# Learning nanobody design against an iron-molybdenum cofactor biosynthesis protein

The target is an iron-molybdenum cofactor biosynthesis protein from a candidate division WOR-3 bacterium.

Target sequence: MIKKIATASEDGKVLSSHFGRAKGFVIIEVENSEIKSISFVPNSEPCGNHECDEYHGEHHSRGSKHERILKNLEGVDIVIAGGMGGAIYEELKRAGKQVFITDQRDIMEAIKLLLEGKLDNLEELLH

Starting nanobody, numbered sequentially along the chain: QVQLVESGGGLVQPGRSLRLSCAASGYSDRIILMAWYRQAPGKQRELVASILNEVLTLYADSVKGRFTISRDNGKNTVYLQMNSLKPEDTAVYYCNVDNEDYWGQGTQVTVSS

Predicted structure:
């Protein structure tokens, strides 16, 4: 069975505690505990010059940011984060995703623990 | 302006080695994922190897044990050491950064007697 696991990161090594504001998502496909693919999906549109800054935090609705995240994570089965807001947490779960909030800081260690069935979900780390 | 420049290809006999390089320029942010793809005539572009930061590498089954990907973060350069080359490795090789749909001209590798 193939599982797609997403982690938010700034550097591809450490889990971001700012899931919704991370540079992007490292997406890893695993089959039979073996990594089959690695990809990176930017969290937001690339800034040409100042477009991201000008529209930062100002949207037609609050849900458009979460819709963008959900679109970027389409097909992802499992989300691992160092922290996230309660609203996006609930939206990810409603979209059928399994979510783990963890105090692990290393992406690869968190994935290892997940695959061994030893990764705890620490809901007390939600913001 | 972002640029990807592949080099190091050539015509070699089976069993020989080549080392490819790809310089990425014009990127202001840290490059997270670097990869090599290849495309043979009449085939789809396929992943050869990828490297996440400096901590995780992934290889296509067809090249495992023969090819090694590496990167120099100080130069935003990714390399592919190709040993024990086979005629089936003949293709144009492209590098890629952060899974973006942006490609350079590639470098031709031809393995033939």
């Amino acid at each position: 069975m193939i599982k797609k696991i997403a982690t938010a990161s700034e550097d591809g090594k450490v889990l971001s505690s700012h899931f919704g504001r991370a540079k992007g998502f490292v997406i890893i496909e695993v089959e039979n505990s073996e990594i089959k693919s690695i990809s990176f999906v930017p969290n937001s549109e690339p800034c040409g010059n100042h477009e991201c800054d000008e529209y930062h935090g100002e949207h037609h609705s609050r849900g458009s940011k979460h819709e963008r995240i959900l679109k970027n994570l389409e097909g992802v089965d499992i989300v691992i984060a160092g922290g996230m807001g309660g609203a996006i947490y609930e939206e990810l779960k409603r979209a059928g995703k399994q979510v783990f909030i963890t105090d692990q800081r290393d992406i690869m260690e968190a994935i290892k623990l997940l695959l061994e069935g030893k990764l705890d979900n620490l809901e007390e780390l939600l913001h | 302006q972002v640029q990807l420049v592949e080099s190091g290809g050539g015509l070699v006999q089976p069993g020989r080695s080549l080392r490819l390089s790809c310089a990425a320029s014009g990127y202001s942010d840290r490059i997270i994922l670097m990869a090599w793809y290849r495309q043979a005539p009449g085939k789809q572009r396929e992943l050869v190897a990828s490297i996440l930061n400096e901590v995780l590498t992934l290889y296509a089954d067809s090249v495992k044990g023969r090819f090694t990907i590496s990167r120099d973060n100080g130069k935003n350069t990714v390399y592919l050491q190709m040993n024990s080359l086979k005629p089936e490795d003949t293709a144009v090789y492209y590098c890629n950064v952060d899974n973006e749909d942006y490609w350079g001209q590639g470098t031709q590798v031809t393995v033939s007697s």

All structures and outcomes here are computed predictions, not measurements.

## R30S, L52Y and V55S

Before we order R30S, L52Y and V55S together, are they predicted to hurt binding? Yes, severely.

In the starting nanobody, R30 touches target D11 and makes a backbone hydrogen bond with target K23. Binder L52 rests against target V26 and I38, and binder V55 against target K13. The variant has no reliable docked position, and no single mutation can be blamed.

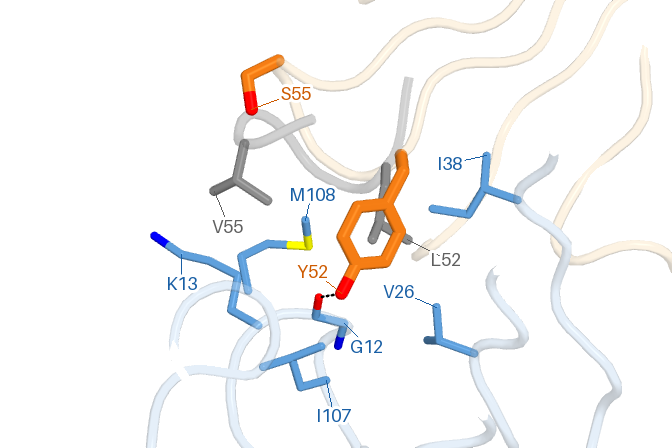
L52Y and V55S near target K13, V26 and I38, with old side chains gray, new ones orange and target residues blue. Here and below, any dashes link polar atoms that lie close in one sampled model; the text goes by what most predictions agree on, which may be fewer bonds.

## V55T, L56M and T57F

How does a variant with V55T, L56M and T57F fare against the starting design? It is predicted to fare better and becomes the reference, the design we build on.

Binder L56 meets target I35, I38 and M108, whereas M56 reaches target I28, I107 and M108. Flexible methionine may fit this hydrophobic patch better. Binder T55 lets go of target K13, which now forms a salt bridge with binder E54. Binder F57 grazes target I38, and binder N53 shifts its hydrogen bond from the backbone of target D11 to that of G12. This variant alone cannot divide the credit.

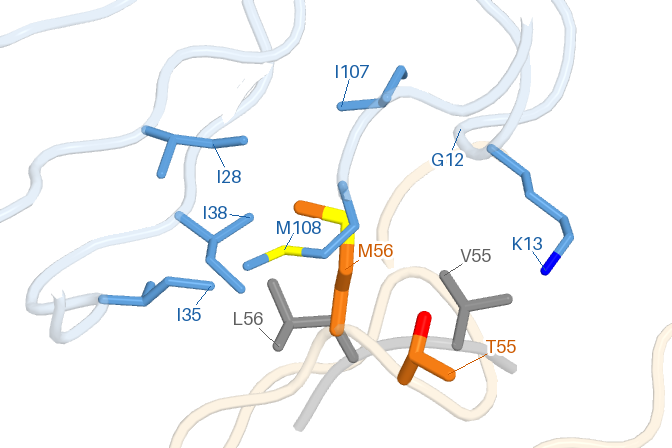
L56M and V55T near target K13, I28, I107 and M108.

## I32G

Is I32G expected to let the binder engage the target more strongly? No, far less strongly.

Binder I32, in CDR1, lies against target E10, D11, K23 and F40. Glycine keeps none of these contacts, and nearby binder R30 loses its own as well. The side chain probably helps seat the loop.

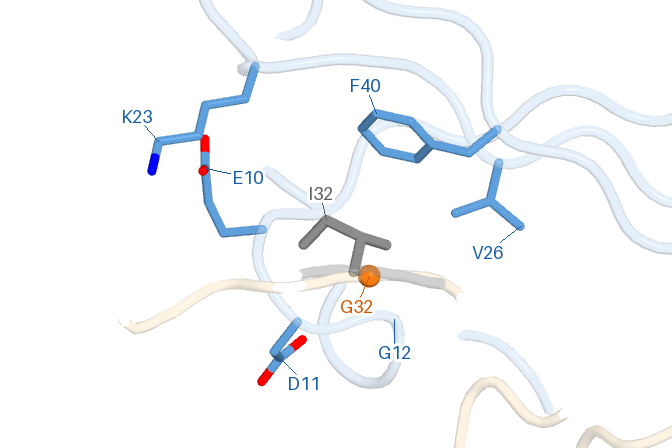
I32G beside target E10, D11, K23 and F40.

## L52N

Does L52N hurt predicted binding? Yes, binding suffers greatly.

Binder L52, in CDR2, covers target V26 and I38. With asparagine, no convincing complex emerges, plausibly because a polar amide suits these hydrophobic residues poorly.

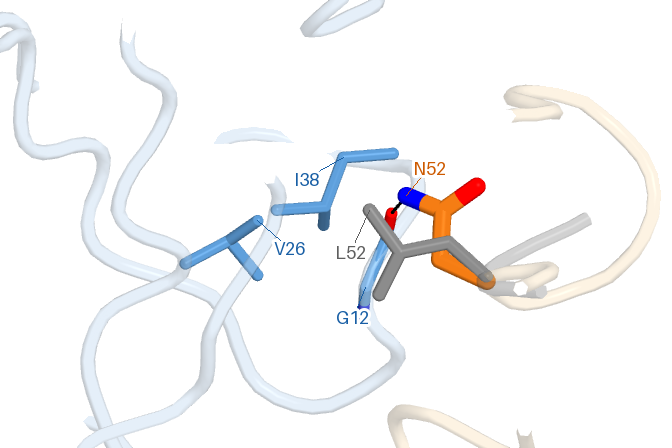
L52N beside target G12, V26 and I38.

## N99W

How does the N99W variant compare with the reference? It is predicted to fare far worse.

Binder N99, in CDR3, touches target S39 and hydrogen-bonds to the backbone of target F40. With tryptophan, the binder's placement becomes uncertain. The bulky ring probably cannot reproduce the small amide's fit against this strand.

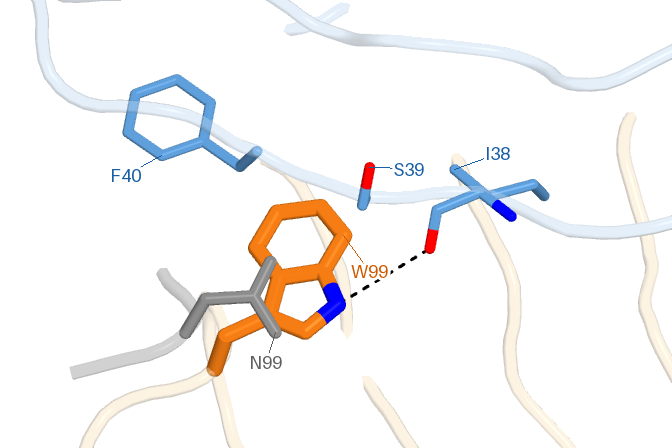
N99W near target I38, S39 and F40.

## S50M

Will S50M strengthen the modelled binding? No, it weakens it.

Binder S50 only brushes target I38, while methionine presses against it. The added contact does not explain the loss.

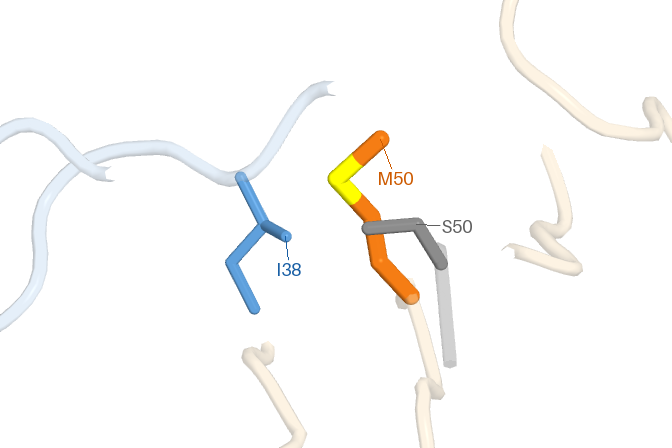
S50M beside target I38.

## L52F

Before L52F goes on the order sheet, should we expect it to harm binding? Yes, badly.

Leucine's fit against target V26 and I38 gives way to a complex that cannot be modelled reliably. Phenylalanine is also hydrophobic, so size and shape appear to matter here along with polarity.

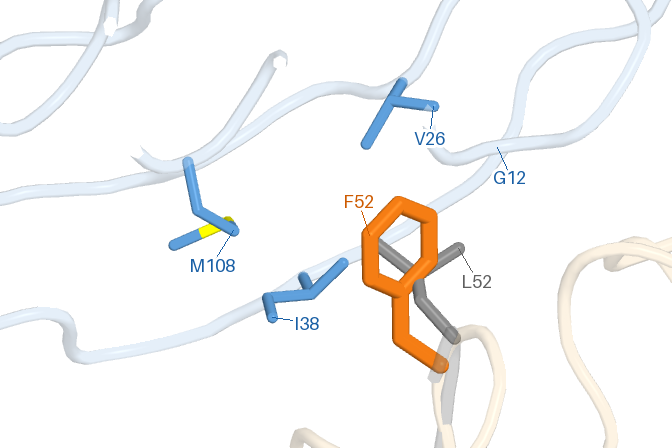
L52F near target G12, V26, I38 and M108.

## I31Y, S50V and N53L

How do I31Y, S50V and N53L fare together? The prediction is far worse than for the reference.

Binder I31 and S50 only skim target K23 and I38, respectively, while binder N53 bonds to the backbone of target G12. The variant finds no clear binding position. Leucine's side chain cannot make that hydrogen bond, though any of the mutations could be responsible.

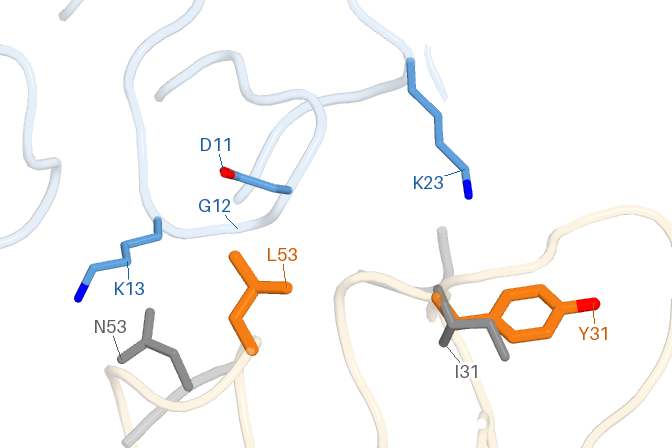
N53L and I31Y, laid onto the earlier design's pose, near target D11, G12, K13 and K23.

## D29N, E54Y and L58V

Will D29N, E54Y and L58V give stronger predicted binding? No, weaker.

Binder N29 grazes target K23, as the aspartate does. Binder V58 keeps target K36 and S37 and adds I38. Binder Y54 gives up the salt bridge with target K13, a plausible but unisolated cause. Binder M56 also shifts from target I107 toward I35 and I38.

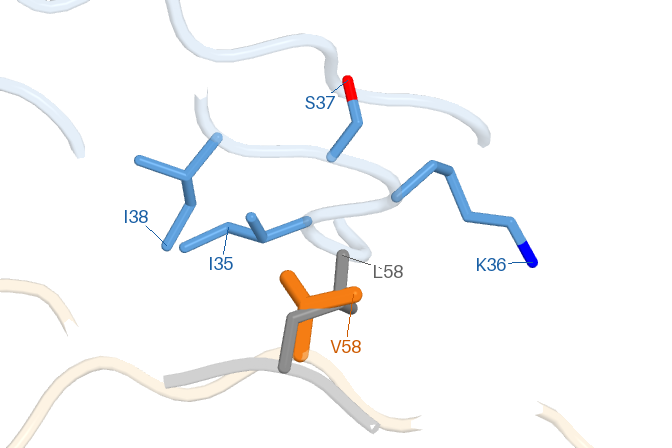
L58V beside target I35, K36, S37 and I38.

## I32L

Is I32L predicted to hurt binding? No, it helps, and this variant becomes the reference.

Binder L32 keeps target D11 and F40 but drops E10 and K23, while binder L58 trades target K36 for I38. The contacts do not readily explain the gain. Leucine's different branching may simply sit more comfortably.

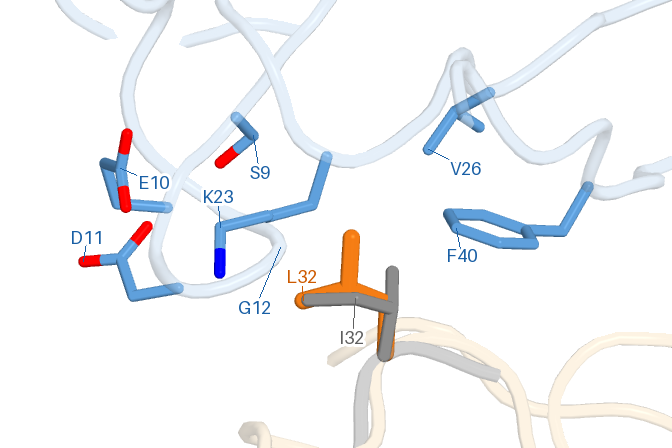
I32L among target E10, D11, K23 and F40.

## F57Y

How does the F57Y variant fare in the prediction? About equally, so the reference keeps F57.

Either ring makes only glancing contact with target I38, which probably leaves the added hydroxyl little to do.

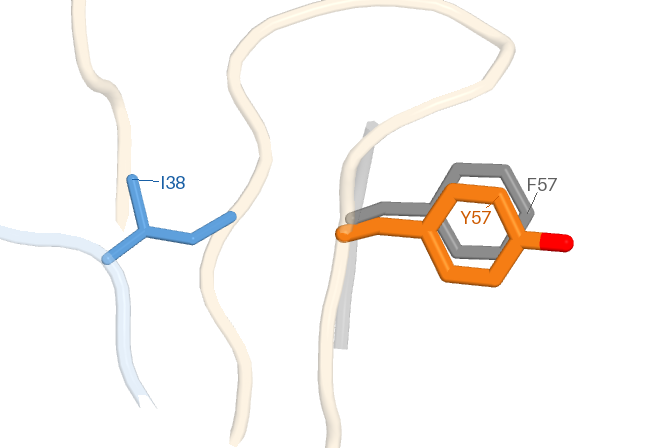
F57Y beside target I38.

## L33I, L52Q and D98S

Should we expect L33I, L52Q and D98S to tighten binding? No, they weaken it greatly.

In the reference, binder L33 lies along target I38, S39 and F40, binder L52 meets target G12 and V26, and binder D98 touches target F40. The variant cannot be placed with confidence. A polar residue at position 52 recalls L52N, but the other mutations may contribute.

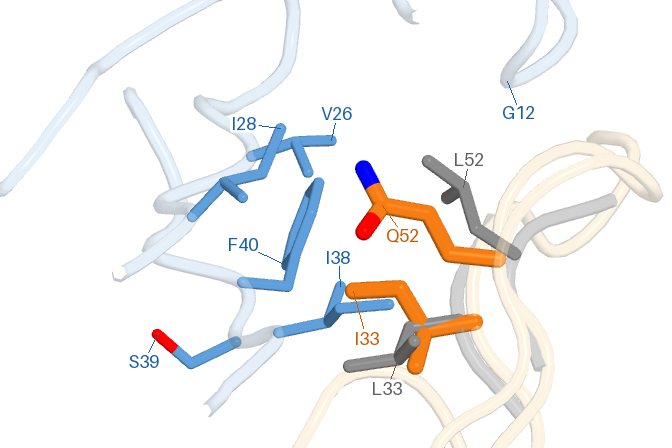
L52Q and L33I, laid onto the earlier design's pose, near target V26, I38, S39 and F40.

## M56L

Does M56L harm computed binding? Yes, by a wide margin.

Binder M56 now touches target I28, I35, I107 and M108. Leucine keeps I35 and M108 and gains I38, but loses I28 and I107. The salt bridge from binder E54 to target K13 disappears too. This reversal isolates methionine's value, which probably comes from its longer reach.

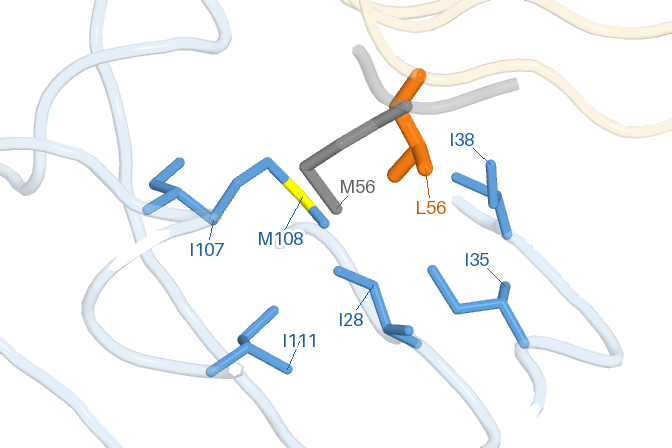
M56L among target I28, I35, I38, I107 and M108.

## L58A

How does L58A compare with the reference? It is predicted to fare better and is carried forward.

Binder L58 touches target S37 and I38, while alanine keeps only S37. Binder N99 also loses target S39, and binder K64 comes near the like-charged target K36. None of this explains the gain, though a smaller side chain may relieve crowding.

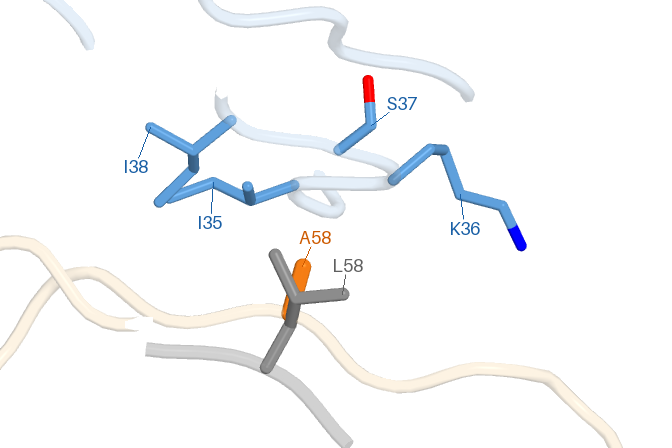
L58A beside target K36, S37 and I38.

## R30N, A58L and N99W

Will R30N, A58L and N99W make the modelled binder hold on more strongly? No, far less strongly.

In the reference, binder R30 meets target D11 and K23, binder A58 meets target S37, and binder N99 bonds to target F40. The variant yields no dependable complex. Earlier comparisons disfavor both W99 and L58, so the effect of R30N remains unknown.

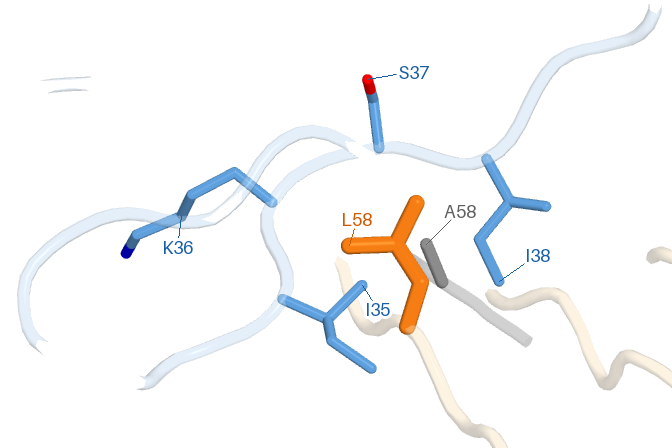
A58L near target I35, K36, S37 and I38.

## N53E, F57I and D98P

Are N53E, F57I and D98P predicted to hurt binding? Yes, it suffers heavily.

In the reference, binder N53 bonds to target G12, binder F57 brushes target I35 and I38, and binder D98 touches target F40 and forms a salt bridge with target K23. The variant's docking is unresolved. Glutamate lacks asparagine's hydrogen-bond donor, and proline removes a charge and constrains the loop, but their effects cannot be separated.

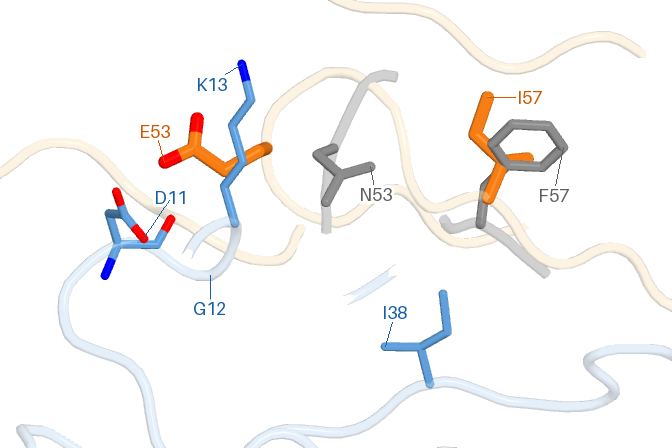
N53E and F57I near target D11, G12, K13 and I38.

## What the predictions favor

The best design carries I32L, V55T, L56M, T57F and L58A. It is predicted to be far better than the start, with a confidently modelled interface.

Final nanobody: QVQLVESGGGLVQPGRSLRLSCAASGYSDRILLMAWYRQAPGKQRELVASILNETMFAYADSVKGRFTISRDNGKNTVYLQMNSLKPEDTAVYYCNVDNEDYWGQGTQVTVSS

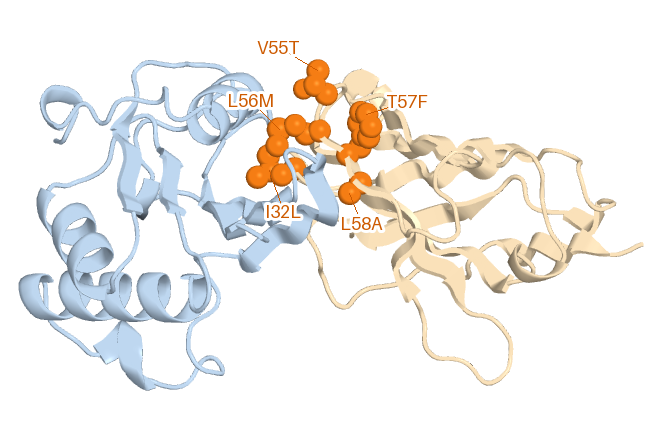
The whole final complex, with the target pale blue, the binder pale orange and side chains that differ from the start as orange spheres.

The predictions favor well-fitted hydrophobic side chains. The clearest preferences are binder M56 against target I28, I35, I107 and M108, binder L52 against target G12 and V26, and binder L32 against target D11, K23 and F40. Along the target strand from S37 to F40, binder L33 supplies packing, and alanine does better than leucine at binder position 58. Binder position 57 accepts phenylalanine or tyrosine.

Polar contacts complete the modelled interface. Binder N53 and N99 hydrogen-bond to the target backbone, acidic binder E54 and D98 pair with target K13 and K23, and binder R30 meets target D11 and K23. Of these, only N99 is mutated alone, so the case for the others is less certain.

On the binder, the predictions argue against glycine at 32, methionine at 50, amide or aromatic side chains at 52, leucine at 56 and tryptophan at 99. Fit appears to matter more than added bulk or extra contacts.